Student: How does a small helical binder hold on to a surface where greasy side chains lie among acidic ones and exposed backbone? That is the problem posed by this site on YbaB, a nucleoid-associated protein from Nocardia.

The target sequence is: MVTHDARDDANEGEPMANMPDISGVSVMDELVARTERQLERMRDLGDRMAGVRARETSPDGAVTVEVDGNGALLDLVFSPLVNRLTPAEFEQVVVSTARSAAARAFAQRGDLIAAFNEDNGAGTREIH

The starting minibinder is: SAKVRRQVKELTKRHADLMQLAKDLGADSVPVQYNTPNVGEYLKPLKKSPDLSEPHAQIIIRIVRRDLDRLLAAIAEAAAAQ

Folding the sequences together gives this model.
Amino acid sequence: MVTHDARDDANEGEPMANMPDISGVSVMDELVARTERQLERMRDLGDRMAGVRARETSPDGAVTVEVDGNGALLDLVFSPLVNRLTPAEFEQVVVSTARSAAARAFAQRGDLIAAFNEDNGAGTREIH
Amino acid sequence: SAKVRRQVKELTKRHADLMQLAKDLGADSVPVQYNTPNVGEYLKPLKKSPDLSEPHAQIIIRIVRRDLDRLLAAIAEAAAAQ
Repeated sequence: MVTHDARDDANEGEPMANMPDISGVSVMDELVARTERQLERMRDLGDRMAGVRARETSPDGAVTVEVDGNGALLDLVFSPLVNRLTPAEFEQVVVSTARSAAARAFAQRGDLIAAFNEDNGAGTREIH
Repeated sequence: SAKVRRQVKELTKRHADLMQLAKDLGADSVPVQYNTPNVGEYLKPLKKSPDLSEPHAQIIIRIVRRDLDRLLAAIAEAAAAQ
């Protein structure tokens, strides 16, 4: 089974109209299909990474930041509590909140990559 | 405030002009595109939070100007690369 002849059912060695063929042509068709599935899985990973979002609110509730998987800003919301902050404190809160949101987004993206690598390694056997 | 609203209008126009310049020069690579989505999101709270004090609004305006300066520099570098 692990060997390339393993998936075989009834067809041995030659192309025939009635039966699956395990000849070089049948092997090539399976290899092409597996390559196409792998490419589709890579595109799916890319789509999932593009959908990564993280949203953080500062401890005092004054600032909320949402970022994408690259840490790019998607939303920035201030509550009236920001007026209790000095301008220097406000800048610090905005920056730290954005940094926290980015860290969460990077972690989510890393989890997707790790899961993809585990699935890819676990799901693939040598065809030889 | 009127000052902040004028500054937001000016920064919005500058952003749009720089995006058009990047497109005209073919300098719309991925790094330039990543720099541009942030500007609009920084400016939205200045429109939606009328209670924001002038000193706090100026912090956000400073951040946006810095980002637009970086965008201009990225466009100039891309154009010079020929």

Tutor: It has to cover the hydrophobic groups without leaving buried polar ones unpartnered. All structures here are computed, not measured, as is every verdict on whether a change strengthens, weakens or maintains binding.

At the start, the binder's second helix lies along target L73, L74, L76 and F78. A loop passes target V82 and N83, and the third helix meets target P87, F90 and E91. Each round is compared with the template, meaning the best design so far.

Student: What do binder changes N38T and I60W do in round 1?

Tutor: Predicted binding is far weaker. In the template, binder N38 hydrogen-bonds to the backbone of target L73, while I60 rests against target F78 and F90. The variant has no reliable placement. Threonine may be too short for that bond and tryptophan too bulky for that space, but their effects cannot be separated.

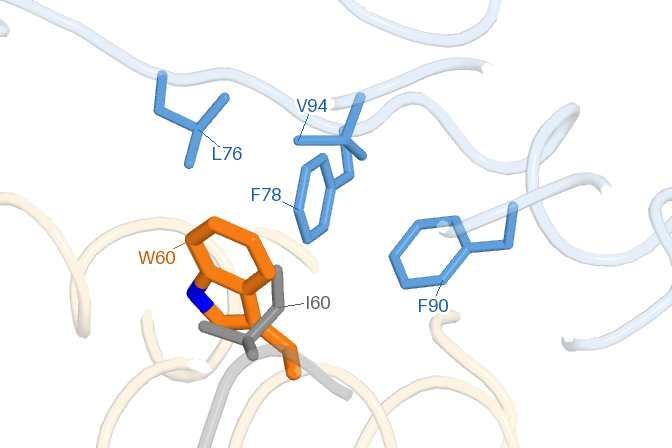
Binder change I60W near target L76, F78, F90 and V94, with the old side chain gray, the new one orange and target residues blue. Here and below, any dashes link polar atoms that lie close in one sampled model; the text counts only contacts that most of the models share.

Student: Round 2 is H56S. How does it fare?

Tutor: It scores below the template. Binder H56, in the third helix, hydrogen-bonds to the backbone of target V82 and L85 and touches V82, N83 and F90. With serine the pose becomes uncertain, probably because so small a residue can neither span those backbone groups nor fill the space.

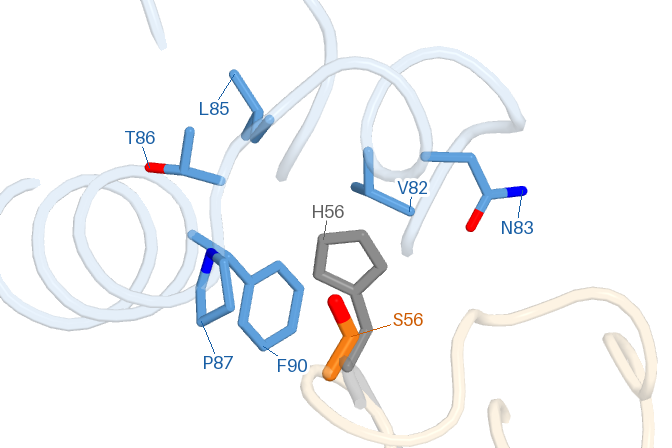
Binder change H56S among target V82, N83, L85, P87 and F90.

Student: And P37L with S53P in round 3?

Tutor: Predicted binding is stronger, and both changes enter the template. In the binder's loop, S53 makes a backbone hydrogen bond to target N83, whereas P53 packs against that residue. Binder P37 only grazes target L73, and L37 has no lasting partner. Binder L52 loses contact with target V82, and H56 trades target N83 for P87. Proline may stiffen the loop while leucine suits the second helix better, but neither change is tested alone.

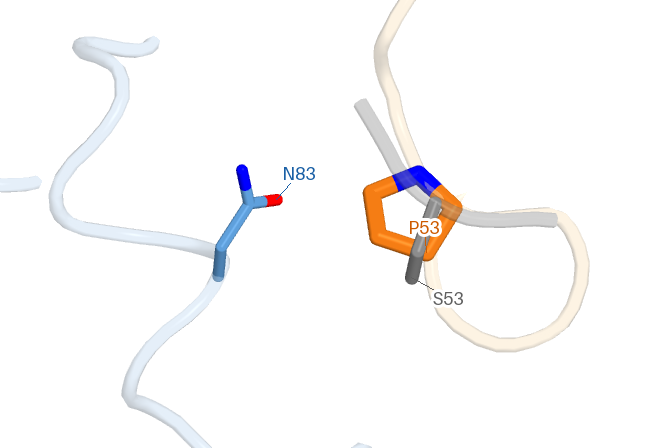
Binder change S53P beside target N83.

Student: What about Y42F and R62A in round 4?

Tutor: The pair scores below the template. Binder F42 covers target L73 and L76 just as the tyrosine does, but A62 gives up the arginine's salt bridge with target E91. The missing charge pair is a plausible cause, though the tyrosine hydroxyl could matter too.

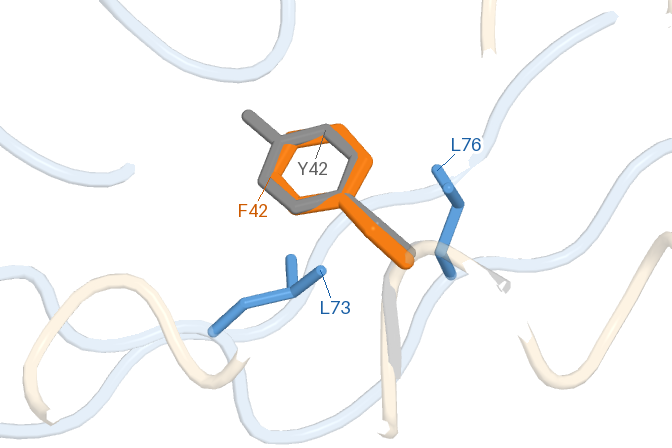
Binder change Y42F beside target L73 and L76.

Student: Round 5 combines H56F and I59V. What happens?

Tutor: Predicted binding weakens. Binder F56 fits against target V82, L85, T86, P87 and F90, but its ring cannot make histidine's hydrogen bonds. The smaller V59 keeps isoleucine's target partners, P87, F90 and E91, while binder P53 parts from target N83. Hydrophobic contact seems a poor substitute for those bonds, although valine may share the blame.

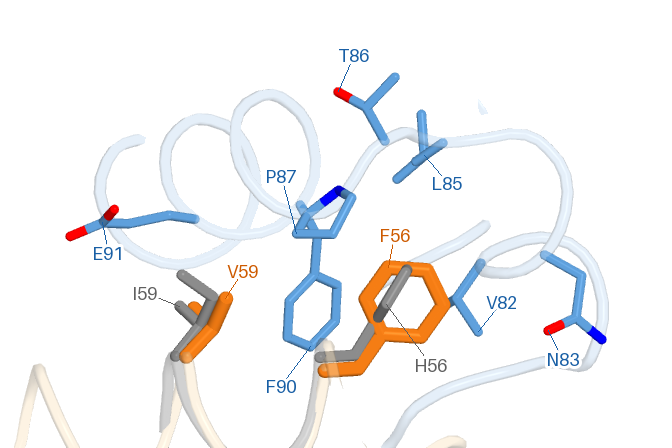
Binder changes H56F and I59V near target V82, L85, P87, F90 and E91.

Student: How do N38M and L52I do in round 6?

Tutor: They score far below the template, and the binder cannot be placed with confidence. Methionine lacks the amide that N38 offers to the target L73 backbone. Isoleucine branches closer to the main chain, which might upset the loop where L52 meets target F78. Either could be responsible.

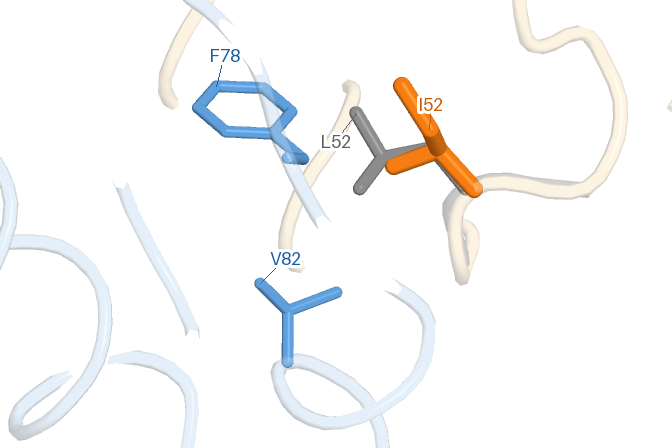
Binder change L52I near target F78 and V82.

Student: What follows from P53L and R62E in round 7?

Tutor: Weaker predicted binding. Binder L53 meets target F78 rather than N83, and E62 loses the bridge to target E91, whose charge it now shares. Binder R66 takes over that bridge and L52 regains target V82. However, binder P55 and H56 both leave target P87, and H56 loses its bond to target L85. The new contacts apparently fail to repay the losses.

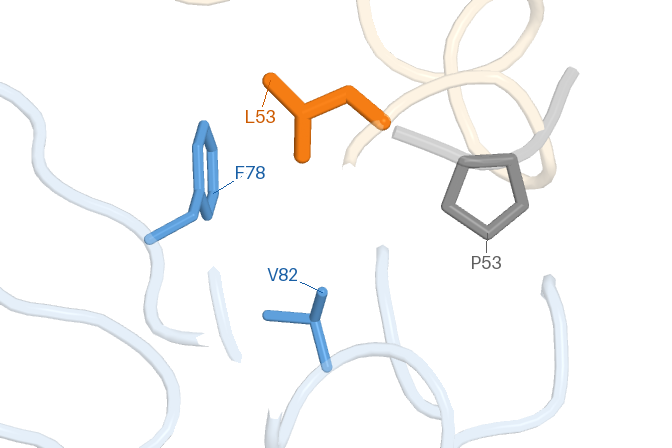
Binder change P53L near target F78 and V82, with the old binder laid onto the new pose.

Student: Round 8 brings N38L and E41L. What is the result?

Tutor: Binding is predicted to be much weaker, with no dependable pose. Binder E41 lies against target L73 and L74, close to the acidic D75, so removing its charge might seem attractive. Any such benefit is evidently outweighed, perhaps because L38 cannot reproduce asparagine's bond to the target backbone, or because the glutamate itself is useful.

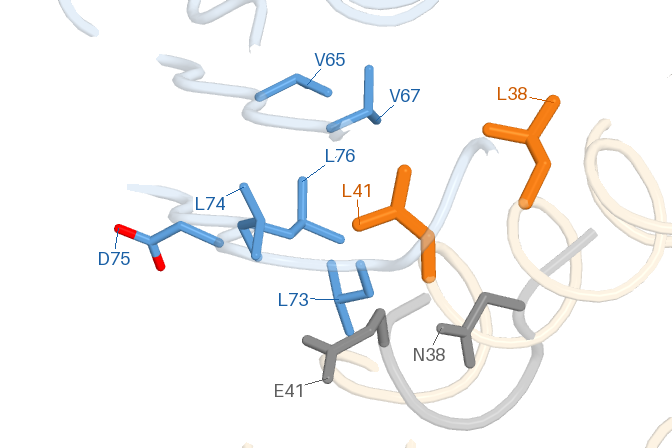
Binder changes E41L and N38L near target L73, L74, D75 and L76.

Student: And E41V alone, in round 9?

Tutor: That scores far below the template too, and its position on the target is unresolved. So glutamate is preferred here despite the neighboring like charge. Short, branched valine may fail to reach target L73 and L74, and it is also less comfortable in a helix.

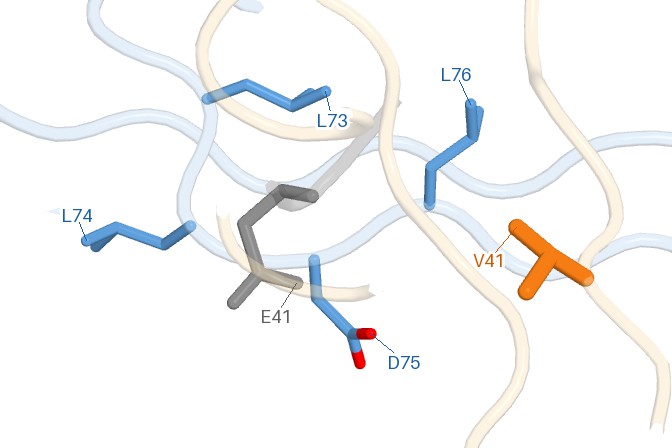
Binder change E41V near target L73, L74, D75 and L76, with the variant laid onto the earlier design's pose.

Student: What do H56D and I59L give in round 10?

Tutor: Far weaker predicted binding, without a trustworthy complex. Aspartate would put a negative charge where histidine bonds to the backbone of target V82 and L85, probably facing carbonyl oxygens. Leucine may also fit target P87, F90 and E91 differently from isoleucine.

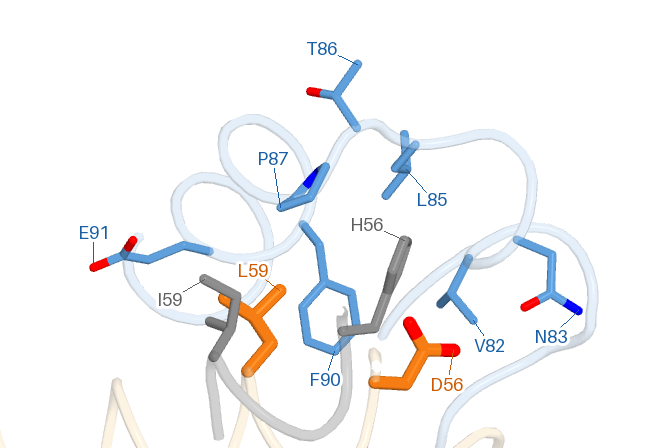
Binder changes H56D and I59L near target V82, L85, P87, F90 and E91.

Student: Round 11 is P45Y. Where does it land?

Tutor: Far below the template. Binder P45 sits in the second helix against target L76 and F78, and the tyrosine variant finds no settled pose. A large ring probably needs more room than exists between the helix and the target strand.

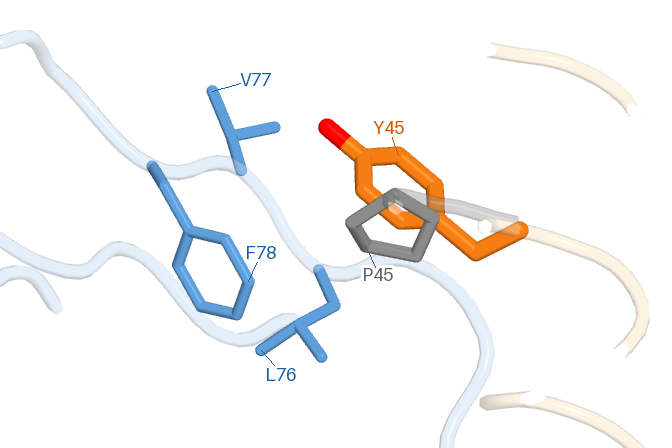
Binder change P45Y beside target L76, V77 and F78.

Student: What about K44Y with R62Y in round 12?

Tutor: Predicted binding is much weaker. In the template, binder K44 pairs with target D75 and binder R62 with target E91. Neutral tyrosines can form neither salt bridge, which may explain why no convincing arrangement emerges.

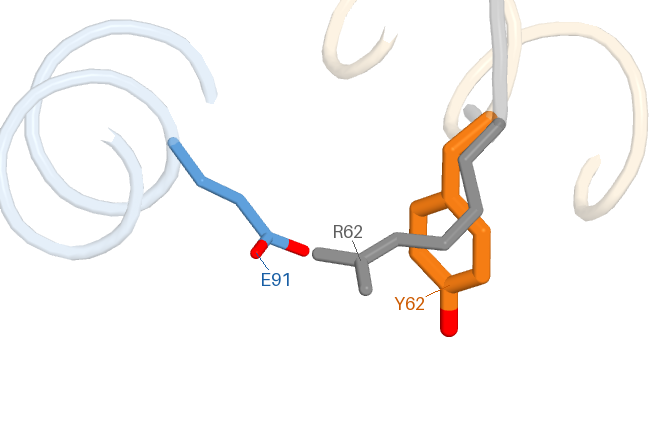
Binder change R62Y beside target E91.

Student: And T36V in round 13?

Tutor: It scores about level with the template, which stays as it is. Binder T36 merely brushes the target loop from N70 to L73, and the similarly sized valine makes no consistent contact, so little seems to be at stake.

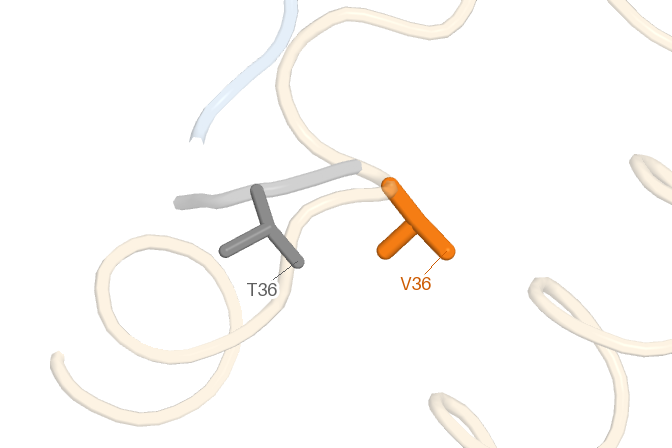
Binder change T36V, with the old binder laid onto the new pose and no target residue close enough to draw.

Student: How does R62L fare in round 14?

Tutor: It scores below the template. Leucine loses the salt bridge with target E91 and finds nothing in its place. This single change supports the inference that arginine's charge and reach are useful, consistent with the paired rounds that put alanine, glutamate or tyrosine there.

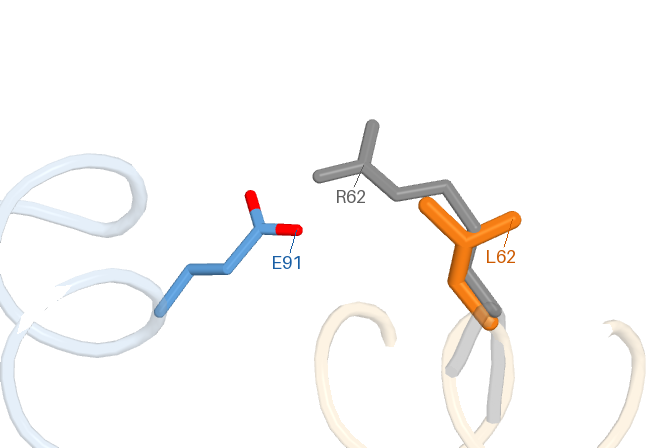
Binder change R62L beside target E91.

Student: Round 15 pairs P45A with P55E. What happens?

Tutor: Predicted binding is far stronger, and this becomes the template. Binder A45 still touches target L76 and F78, and E55 still touches target P87. The new contacts come from binder K48, which forms a salt bridge with target D75 and a hydrogen bond to the L76 backbone. Proline lacks the backbone NH used in helical hydrogen bonding, so replacing it may let the helices settle and bring K48 into reach. The credit belongs to the pair.

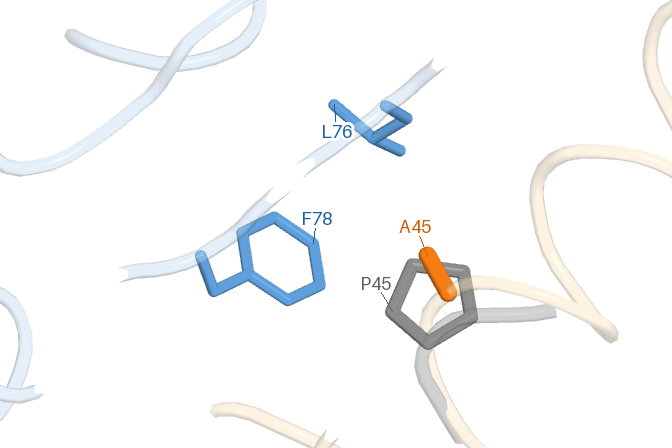
Binder change P45A beside target L76 and F78.

Student: What do E41F and P53L do in round 16?

Tutor: They score below the new template. Binder F41 keeps target L73 and L74 and adds D75. Binder L53 stays against target N83, and both it and binder D51 gain backbone hydrogen bonds there. Yet binder K48 loses its bond to target L76, and H56 no longer packs against target V82 and P87. Local gains may come at the expense of the wider fit.

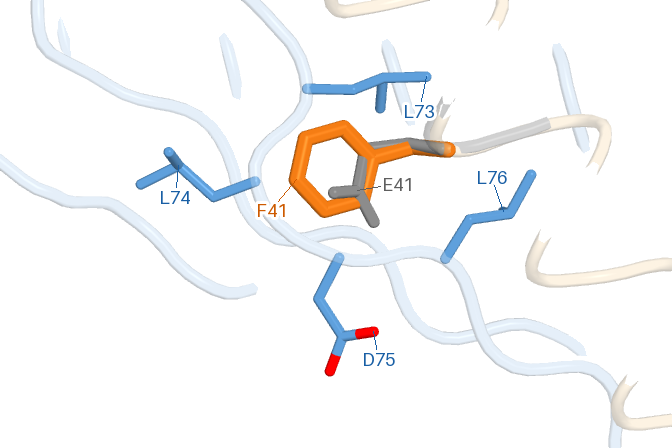
Binder change E41F near target L73, L74, D75 and L76.

Student: And I59M with I60M in round 17?

Tutor: Predicted binding is far weaker. Binder M59 keeps target F90 and E91 and adds P87, M60 keeps target F78 and F90, and K48 loses its bond to target L76. These contacts hardly explain so large a drop. Flexible methionines may simply pack less firmly than isoleucines.

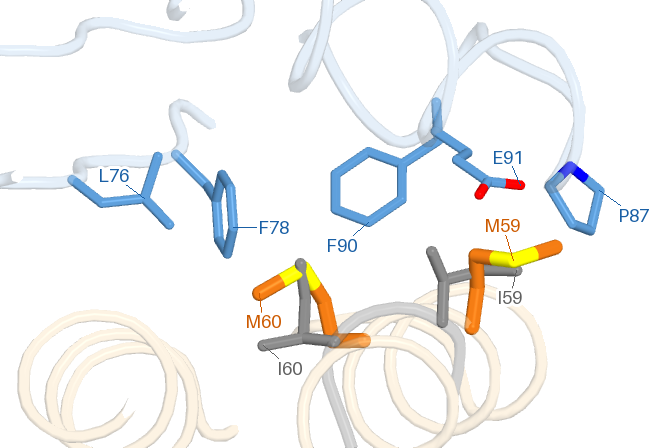
Binder changes I59M and I60M near target L76, F78, P87, F90 and E91.

Student: What does I59Y give in round 18?

Tutor: Essentially unchanged predicted binding, so the template keeps I59. Tyrosine retains target F90 and E91 and extends to V94. There appears to be room for a ring, but the extra contact brings no clear advantage.

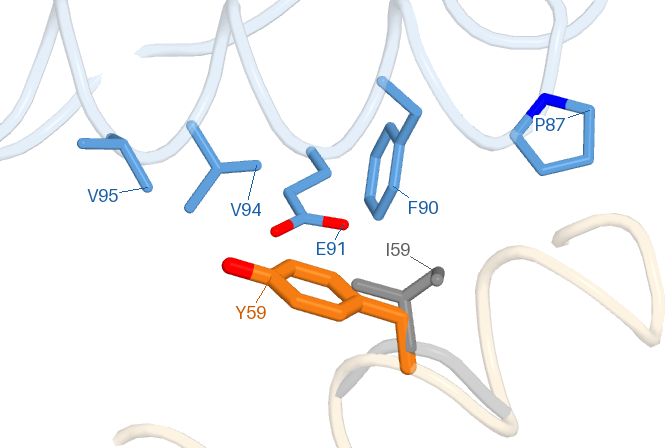
Binder change I59Y near target P87, F90, E91, V94 and V95.

Student: Round 19 is I63F. How does it compare?

Tutor: It scores above the template and is kept. Binder I63, in the third helix, has no regular contact with the target, whereas F63 reaches target E91. The longer ring probably lies against the nonpolar part of that glutamate, whose charged end still pairs with binder R62.

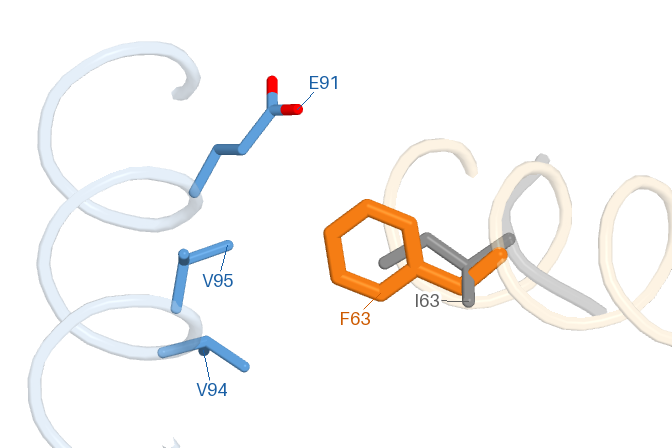
Binder change I63F near target E91, V94 and V95.

Student: Which design is best overall?

Tutor: The one carrying P37L, P45A, S53P, P55E and I63F. It scores far above the start, and its interface is predicted with confidence.

Its sequence is: SAKVRRQVKELTKRHADLMQLAKDLGADSVPVQYNTLNVGEYLKALKKSPDLPEEHAQIIIRFVRRDLDRLLAAIAEAAAAQ

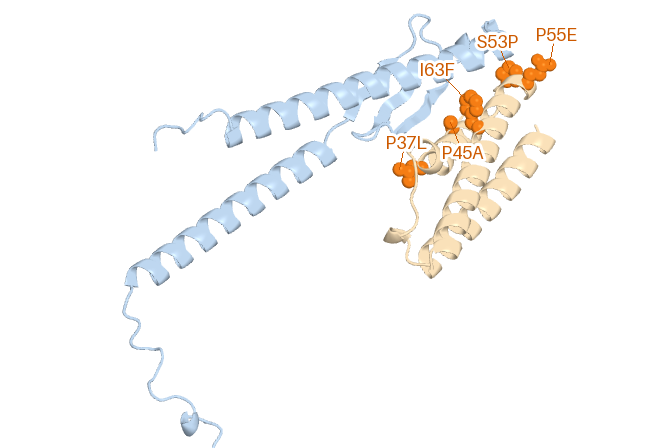
The whole final complex, with the target pale blue, the binder pale orange and side chains that differ from the start as orange spheres.

Student: So what does this target want from a binder?

Tutor: The predictions favor closely fitted hydrophobic cover. Binder Y42 and a small residue at 45, here alanine, cover target L73, L76 and F78. Binder L52, I59 and I60 cover target F78 and F90, and an aromatic ring at 63 extends the interface over target E91.

They also favor polar partners around that patch: binder N38 and H56 for the target backbone, and positive K48 and R62 for target D75 and E91. Binder E41 is worth keeping despite its acidic neighbor. Paired changes suggest that proline suits the loop at 53 better than the helices.

On the binder, the predictions argue against a bulky ring at 45, valine at 41, and giving up H56 or R62. With less certainty, because the changes come in pairs, they also discourage replacing N38 or putting tryptophan or methionine at 60.